Antibody recognition of a Flavobacterium phosphopantetheinyl transferase

A phenylalanine on a β-strand marked one end of the site on this target, a 4'-phosphopantetheinyl transferase superfamily protein from Flavobacterium. The binder was an antibody Fv. All structures and effects described here came from computation, and none was measured in an experiment.

Target sequence: MIGNDVIDLSVARLESNWQRPGFLNKIFSVKEQFYIETAKDQEQMVWKLWSQKEAAYKIFNRETGTRVFNPIQFECSIDTSVFGKVNFKDKIFFTKTVIDNDKIYTIAVTDPKYFSSVLELKKDHKILKKEGLPFIRNEELGFDYPISVTHHGKFWQAVMLDENCIV

Starting heavy and light chains: VH: DVQLVESGGGLVQPGGSRKLSCSASGFTFKDYNMHWVRQAPEKGLEWVAYILVGSSATYYADTVKGRFTISRDDPKNTLFLQMTSLRSEDTAMYYCVRADNGISNRLMDFWGQGTTLTVSS VL: DIVMTQATSSVPVTPGESVSISCRSSKSVQRFLGTNFLYWFLQRPGQSPQLLIYRASNRFSGVPDRFSGSGSGTAFTLTISRLEAEDVGVYYCMQDYQIPRTFGAGTKLELK

In silico complex, binder last:
């Protein structure tokens, strides 16, 4: 029900040439390329849209077990500078992106009401894995909370949905 | 600069109706969850109602359920509180309150100046 | 509903001193991973409330470091070190552990 992705722009600039021929056509639809072309900061828009696709894919991967990621199939739309959507087939994922200096951080959820239920986790929490999927165990309740973990460059982030905030 | 300006208060008789408005400026209103919070004379603060982005859900305190309706008009940057069946206990300063749009959208980070509703015969 | 109790309604204060304000909840406001959904607001005379502390111990943007929050579960404290005259007003705690969100009755700081 939740996914995340963080981009360190200072590292992304060194690792990737998004302006090379074929890059945009492989990853982005015509609609998404229009967002990039008309943005005041085109590089920031490229990585923002990428982070939306990655965050939504993490939800899809957990729900289906599918490990194949074809970014162009996860088509983004932008509602505001903060909120957007990702469409994959008949599914809609809702995104929120916070941009601060070189950090682009996107959260994806299956229902926009879940944005108020997001909890951030620190590295010192005991993170467990089952079939490559991270979770946190509540031993008192005997329940496993699925989590999403992302890191890039100097940033590490982990999130889950709060057990009691869905209302 | 962020501004929230409430209006529509004043004197109303018990059993009456009133619609409060809150005009927002200086931020992208449609991106923020919004609250109404009231403060009665000689009483503390009481949370009244909450509306999510896109009007996707609304929540109410038990004291106002069935009588009050929170709504928003995002194109007009306006939050509303429709109040009916008003009681003397509803007499208060009513604040329009913004929730932040950070990771959790849970901080009541900006409060308007308030509008006073008086329910008296 | 979670009842928030601020046992002290008024505290006379002198600038330069430290003061502590207590808040207790009728039910734990702590999630299983340790996050406390407890918030502190200040309402200065004639003004709207303003956020000071979120999640028990984090200062909101622009809040001076003389304000600190502590506590967990059901018992919380706001401490003001080196109190300034502008710190007078009514301090409210609030929980956001569950709906409805609920406030304490307030603790008024007054000079003298």
């Amino acid at each position: 029900m939740i996914g995340n992705d963080v981009i360190d722009l200072s590292v992304a600039r060194l690792e990737s040439n998004w302006q090379r021929p074929g890059f945009l056509n492989k990853i982005f639809s015509v609609k998404e390329q229009f967002y990039i072309e008309t943005a005041k900061d085109q590089e920031q828009m490229v990585w923002k849209l990428w982070s939306q696709k990655e965050a939504a894919y993490k939800i899809f991967n957990r729900e289906t077990g599918t490990r194949v990621f074809n970014p162009i199939q996860f088509e983004c739309s932008i509602d505001t500078s903060v909120f957007g959507k990702v469409n994959f087939k008949d599914k809609i994922f809702f995104t929120k992106t916070v941009i601060d200096n070189d950090k682009i951080y996107t959260i994806a959820v299956t229902d926009p009401k879940y944005f108020s239920s997001v909890l951030e986790l620190k590295k010192d929490h005991k993170i467990l894995k089952k079939e490559g999927l991270p979770f946190i165990r509540n031993e008192e309740l005997g329940f496993d909370y699925p989590i999403s973990v992302t890191h890039h460059g100097k940033f590490w982030q982990a999130v889950m949905l709060d057990e009691n905030c869905i209302v | 600069d962020v501004q929230l300006v409430e209006s529509g208060g004043g004197l109303v008789q018990p059993g009456g109706s009133r619609k409060l408005s809150c005009s927002a400026s200086g931020f992208t209103f449609k991106d923020y969850n919004m609250h109404w919070v009231r403060q009665a004379p000689e009483k503390g603060l009481e949370w009244v109602a909450y509306i999510l982005v896109g009007s996707s859900a609304t929540y109410y305190a038990d004291t106002v359920k069935g009588r009050f309706t929170i709504s928003r008009d995002d194109p007009k940057n306006t939050l509303f509180l429709q109040m009916t069946s008003l009681r003397s206990e509803d007499t208060a300063m009513y604040y329009c309150v913004r929730a932040d749009n950070g990771i959790s959208n849970r901080l009541m980070d900006f409060w308007g100046q308030g509008t006073t509703l008086t329910v008296s015969s | 509903d979670i009842v928030m109790t601020q046992a002290t309604s008024s505290v006379p204060v002198t600038p330069g001193e430290s003061v502590s304000i207590s808040c207790r909840s009728s039910k734990s406001v702590q999630r299983f991973l340790g996050t406390n959904f407890l918030y502190w607001f200040l309402q200065r005379p004639g003004q709207s409330p303003q956020l000071l502390i979120y999640r028990a111990s984090n200062r909101f943007s622009g809040v001076p470091d003389r304000f600190s929050g502590s506590g967990s579960g059901t018992a919380f404290t706001l401490t003001i070190s080196r109190l300034e005259a502008e710190d007078v007003g009514v301090y409210y705690c609030m929980q956001d552990y569950q709906i409805p969100r609920t406030f304490g009755a307030g603790t008024k700081l007054e000079l003298k």

Numbering is sequential along each chain. Binder residues are marked heavy or light, and other residues belong to the target. Initially, the heavy chain met that phenylalanine, F83, along with T80, K96 and the region around S116, while CDR-L1 reached L119, I136, Y145 and D162. Each candidate was made from, and compared with, the best design so far, called the working design.

1. The first candidate combined heavy Y59I, heavy S104M and light L33F. Heavy Y59 had no lasting contact, heavy S104 grazed F115, S116 and V118, and light L33 lay against L121, H125 and I136. Binding was predicted to diminish sharply. No reliable pose emerged, so crowding by the larger side chains was only a possibility.

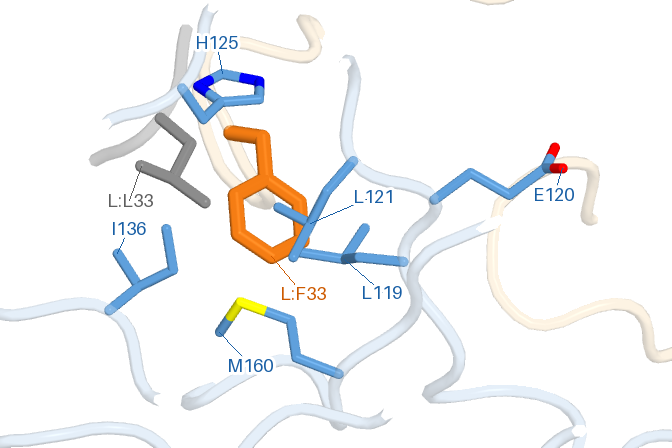
Light L33F overlaid on the earlier pose near L121, H125 and I136, with the old side chain gray, the new one orange and target residues blue. Throughout, dashed lines are the polar contacts of just the one model drawn; the discussion ignores those that don't recur across predictions.

2. Heavy I103V, S104K and R106T altered CDR-H3. Heavy I103 had touched Y105, V118 and E120 and hydrogen-bonded to K96 through its backbone. Heavy R106 had bonded to the S116 backbone and paired with D162, while heavy S104 made only glancing contact. The set was predicted to diminish binding greatly and again gave no dependable pose. Losing the arginine's polar contacts may have contributed.

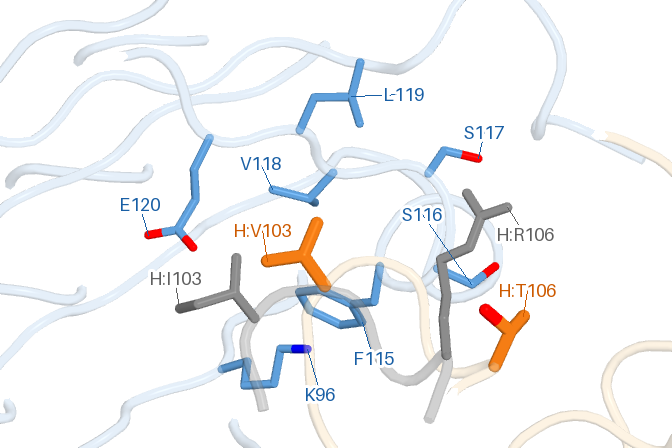
Heavy I103V and R106T overlaid on the earlier pose near K96, S116, V118 and E120.

3. Of the positions changed by heavy K30A, N33D and Y59A, only heavy K30 had touched the target, at T80. These mutations were predicted to boost binding, and the candidate became the working design. Neither alanine made steady contact, and heavy D33 just brushed S116. However, heavy L52 gained S116 and heavy S56 gained P112 and K113, suggesting that the mutations together let CDR-H2 settle closer.

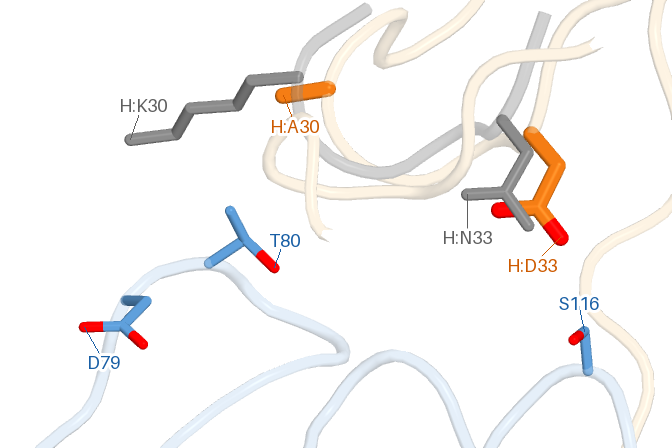
Heavy K30A and N33D with D79, T80 and S116.

4. Heavy D33N was joined by light L33S and F37V. Heavy D33 had brushed S116, light L33 had rested on L121, H125 and I136, and light F37 had covered L119. Predicted binding diminished steeply. Heavy N33 still brushed S116. Light S33 kept a backbone hydrogen bond to H125 but packed only against L119, and light V37 lost contact. The smaller side chains probably left a hydrophobic patch poorly covered.

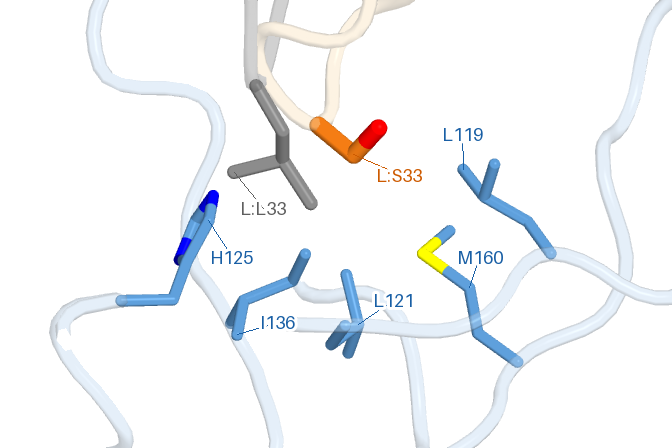
Light L33S with L119, L121, H125 and I136.

5. Heavy L52Q, V53I and S56Y changed CDR-H2, where the leucine had touched K113 and S116, the valine F83, and the serine P112 and K113. A boost in binding was predicted, and all three were carried forward. Heavy Q52 hydrogen-bonded to the P112 backbone, heavy I53 stayed on F83, and heavy Y56 lay against P112. Light I99 and R101 also reached V167. The new hydrogen bond and the ring against proline were both plausible contributors.

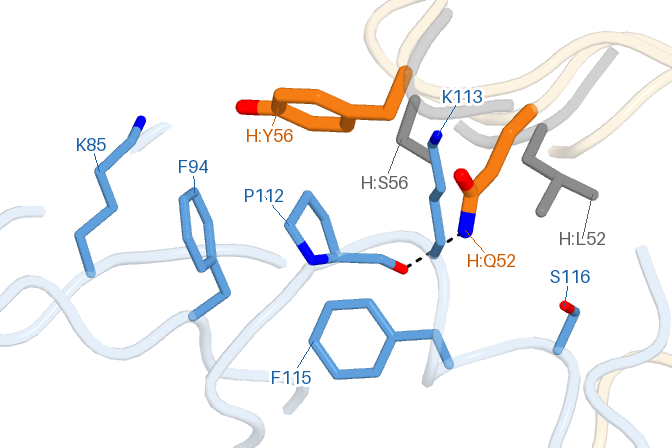
Heavy S56Y and L52Q with F94, P112 and K113.

6. Heavy I53V restored the original valine where isoleucine had met F83. Predicted binding was essentially unchanged, and the working design kept isoleucine. Valine also reached F83, so the extra carbon apparently added little.

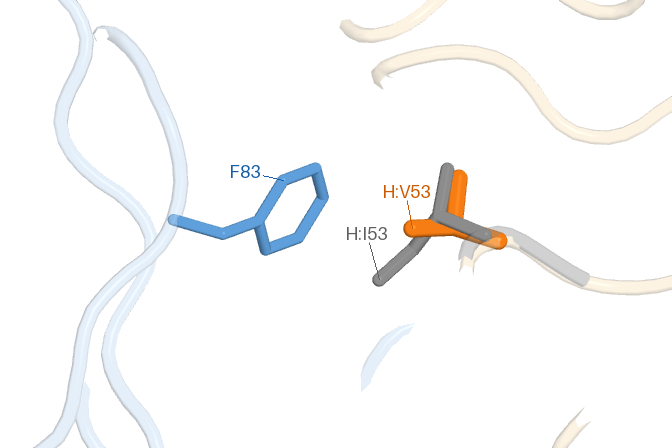
Heavy I53V with F83.

7. Heavy Y56S reversed the mutation that had placed a ring against P112. It was predicted to diminish binding severely. Serine only skimmed P112 and K113, and heavy A57 lost K113, although heavy Q52 gained it. This isolated the tyrosine's value, which probably lay in the broad face an aromatic ring offers to proline.

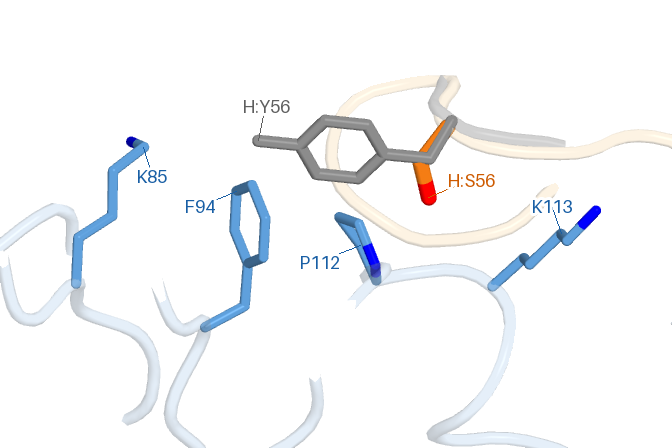
Heavy Y56S with F94, P112 and K113.

8. Light R101I replaced a CDR-L3 arginine that had hydrogen-bonded to the backbone of V167, the target's last residue. The prediction showed no real change in binding, and arginine stayed. Isoleucine made no lasting contact, and light I99 left V167 too. Contacts with this presumably mobile chain end seemed dispensable.

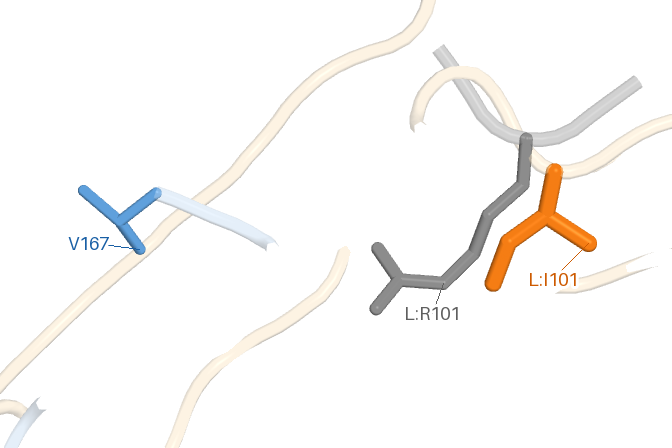
Light R101I with V167.

9. Light D96T changed a CDR-L3 residue that had scarcely touched I166. Binding was nevertheless predicted to diminish greatly. Threonine was just as peripheral, so its own contacts offered no explanation. Heavy G102 lost its backbone hydrogen bond to K96 while heavy I103 and S104 gained contacts with V118, hinting that the aspartate helped position CDR-H3.

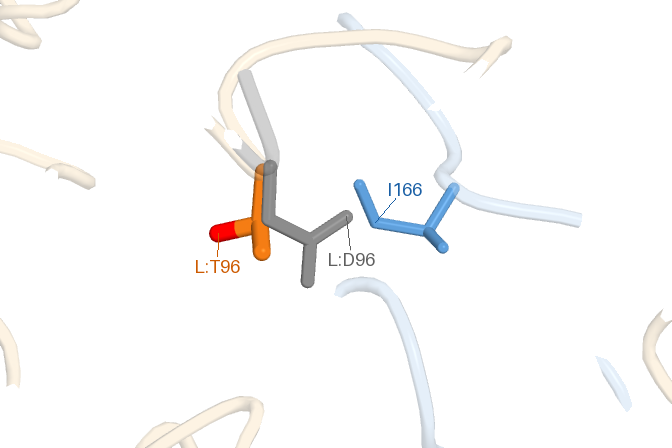
Light D96T with I166.

10. The next candidate carried heavy S104F, heavy R106Y and light F32Y. Heavy S104 had grazed F115 and V118, heavy R106 had bonded to the S116 backbone, and light F32 had lain on I136, N138 and Y145. Together they were predicted to diminish binding markedly. Heavy F104 packed widely, from Y105 to V159, and heavy Y106 bonded to K96 and the F115 backbone. Light Y32 bonded to the R137 backbone but left I136 and Y145, and heavy I103 lost E120. The new contacts apparently did not repay those they displaced.

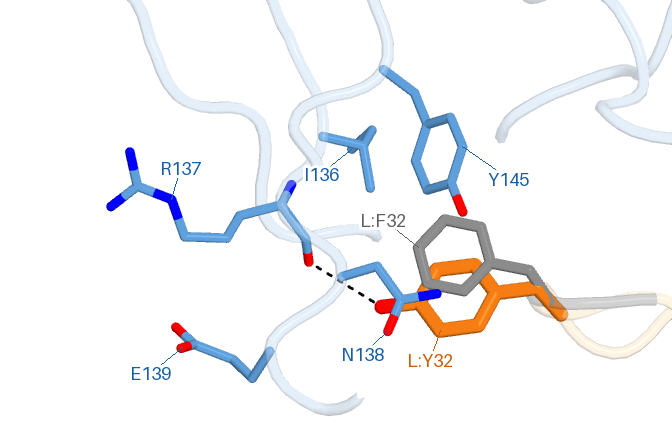
Light F32Y with I136, R137, N138 and Y145.

11. Heavy Y56D, heavy T58I and light F32I replaced the ring on P112, a threonine that grazed V167, and the ring on I136, N138 and Y145. Modelled binding was much diminished. Heavy D56 still touched P112, heavy I58 remained marginal, and light I32 shifted to Y145 and M160. Losing either aromatic face could have been costly, and aspartate was a poor chemical match for proline.

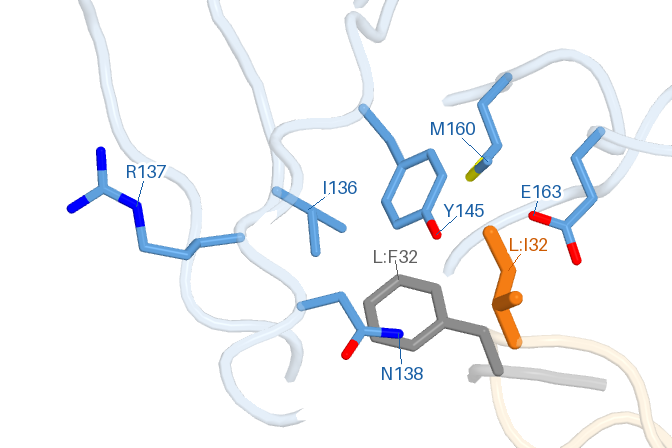
Light F32I with I136, N138, Y145 and M160.

12. Heavy Q52Y replaced the glutamine that had bonded to the P112 backbone. This mutation alone was predicted to diminish binding substantially. Tyrosine lay against K113 without that bond, and light R101 lost its bond to V167. A slender, flexible hydrogen-bond donor seemed to suit this spot better than a bulky ring.

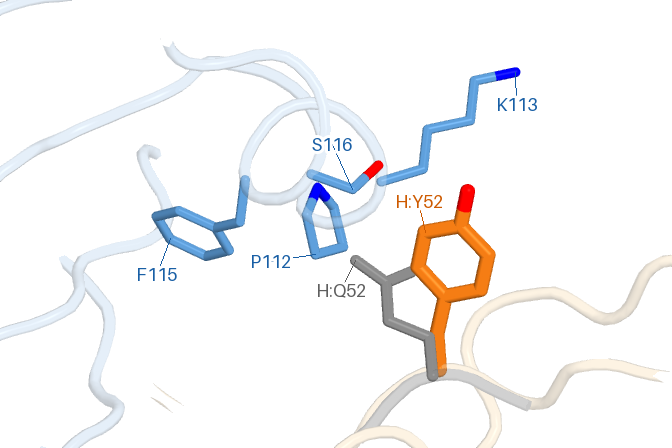
Heavy Q52Y with P112, K113 and S116.

13. Heavy S104R lengthened the serine that had grazed F115 and V118. Predicted binding diminished by a wide margin. Arginine bonded to the V118 backbone, but heavy G102 lost its bond to K96 and heavy I103 lost E120. A large side chain probably displaced CDR-H3, which also fitted the results for the combinations containing methionine, lysine or phenylalanine here.

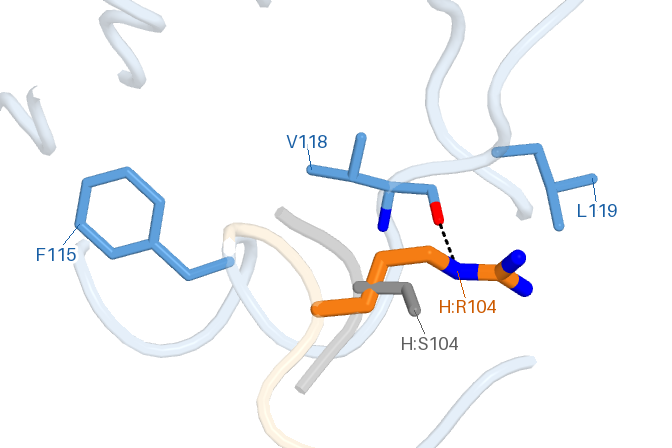
Heavy S104R with F115, V118 and L119.

14. Heavy G54F added a side chain at a CDR-H2 position with no steady contact. It was predicted to boost binding and entered the working design. The ring packed against D79, T80 and F83, although heavy D31 lost a hydrogen bond to S81. It likely filled unused space beside the target's own aromatic ring.

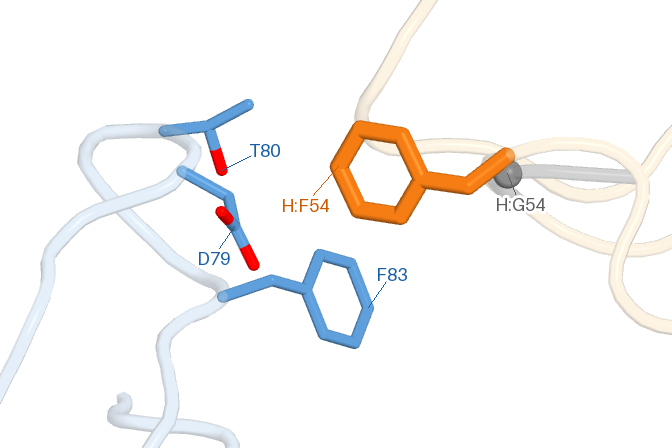
Heavy G54F with D79, T80 and F83.

15. Heavy I53T was combined with light R31K and F32L. Heavy I53 had touched F83, light R31 had formed a salt bridge with D162, and light F32 had spanned I136, R137, N138 and Y145. The combination was predicted to diminish binding. Threonine kept F83 and lysine kept the salt bridge, but leucine exchanged I136 and R137 for M160. Heavy Y56 also lost F94 and P112 as heavy F54 moved toward them. Either rearrangement could have caused the decline.

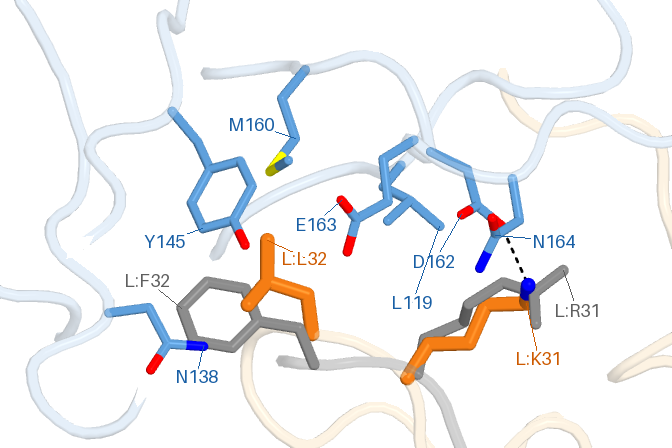
Light F32L and R31K with N138, Y145, M160 and D162.

16. Heavy I53V again shortened the isoleucine on F83, now next to heavy F54. Binding was predicted to stay about level, and isoleucine was retained. Valine still met F83, suggesting that either branched hydrophobic residue sufficed.

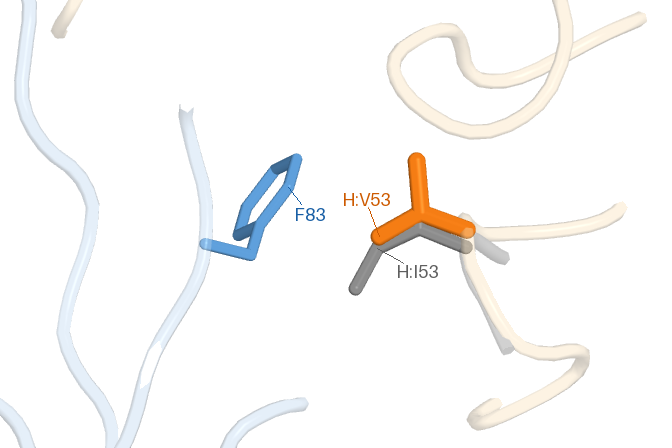
Heavy I53V with F83.

Candidate 14 was the best design overall. It carried heavy K30A, N33D, L52Q, V53I, G54F, S56Y and Y59A with an unchanged light chain. Its modelled interface was confident, and its predicted binding was far stronger than at the start.

Final heavy and light chains: VH: DVQLVESGGGLVQPGGSRKLSCSASGFTFADYDMHWVRQAPEKGLEWVAYIQIFSYATAYADTVKGRFTISRDDPKNTLFLQMTSLRSEDTAMYYCVRADNGISNRLMDFWGQGTTLTVSS VL: DIVMTQATSSVPVTPGESVSISCRSSKSVQRFLGTNFLYWFLQRPGQSPQLLIYRASNRFSGVPDRFSGSGSGTAFTLTISRLEAEDVGVYYCMQDYQIPRTFGAGTKLELK

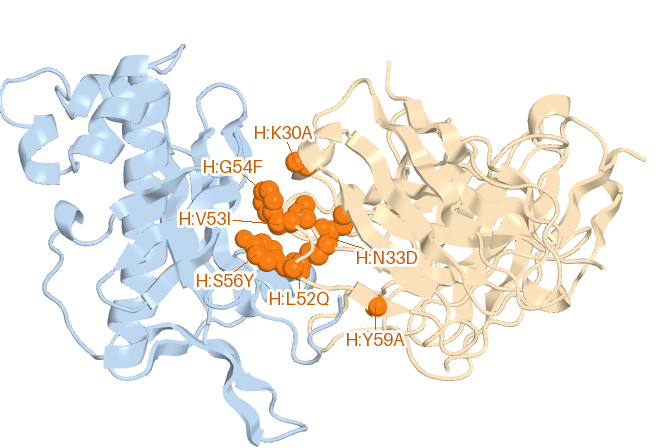
The final complex, with the target pale blue, the binder pale orange and side chains that differ from the start as orange spheres.

The predictions favored aromatic cover of the target surface around F83 and P112: phenylalanine at heavy 54 against D79, T80 and F83, and tyrosine at heavy 56 against F94 and P112. Beside them, glutamine suited heavy 52, bonding to the P112 backbone, and isoleucine or valine served equally at heavy 53.

In CDR-H3, they favored a small serine at heavy 104, which bonded to E120 in the final model, and an undisturbed backbone bond from heavy G102 to K96. Light D96 was worth keeping despite its minimal contact, whereas light R101 was replaceable. Evidence from combined mutations alone supported hydrophobic side chains at heavy 103 and light 33 and 37, phenylalanine at light 32, and arginine at heavy 106. A positive charge at light 31 paired with D162.

The changes to avoid were bulk at heavy 104, a tyrosine at heavy 52, loss of the ring at heavy 56, and smaller side chains on the hydrophobic face of CDR-L1. New hydrogen bonds did not improve predicted binding when they came with a disturbed CDR-H3.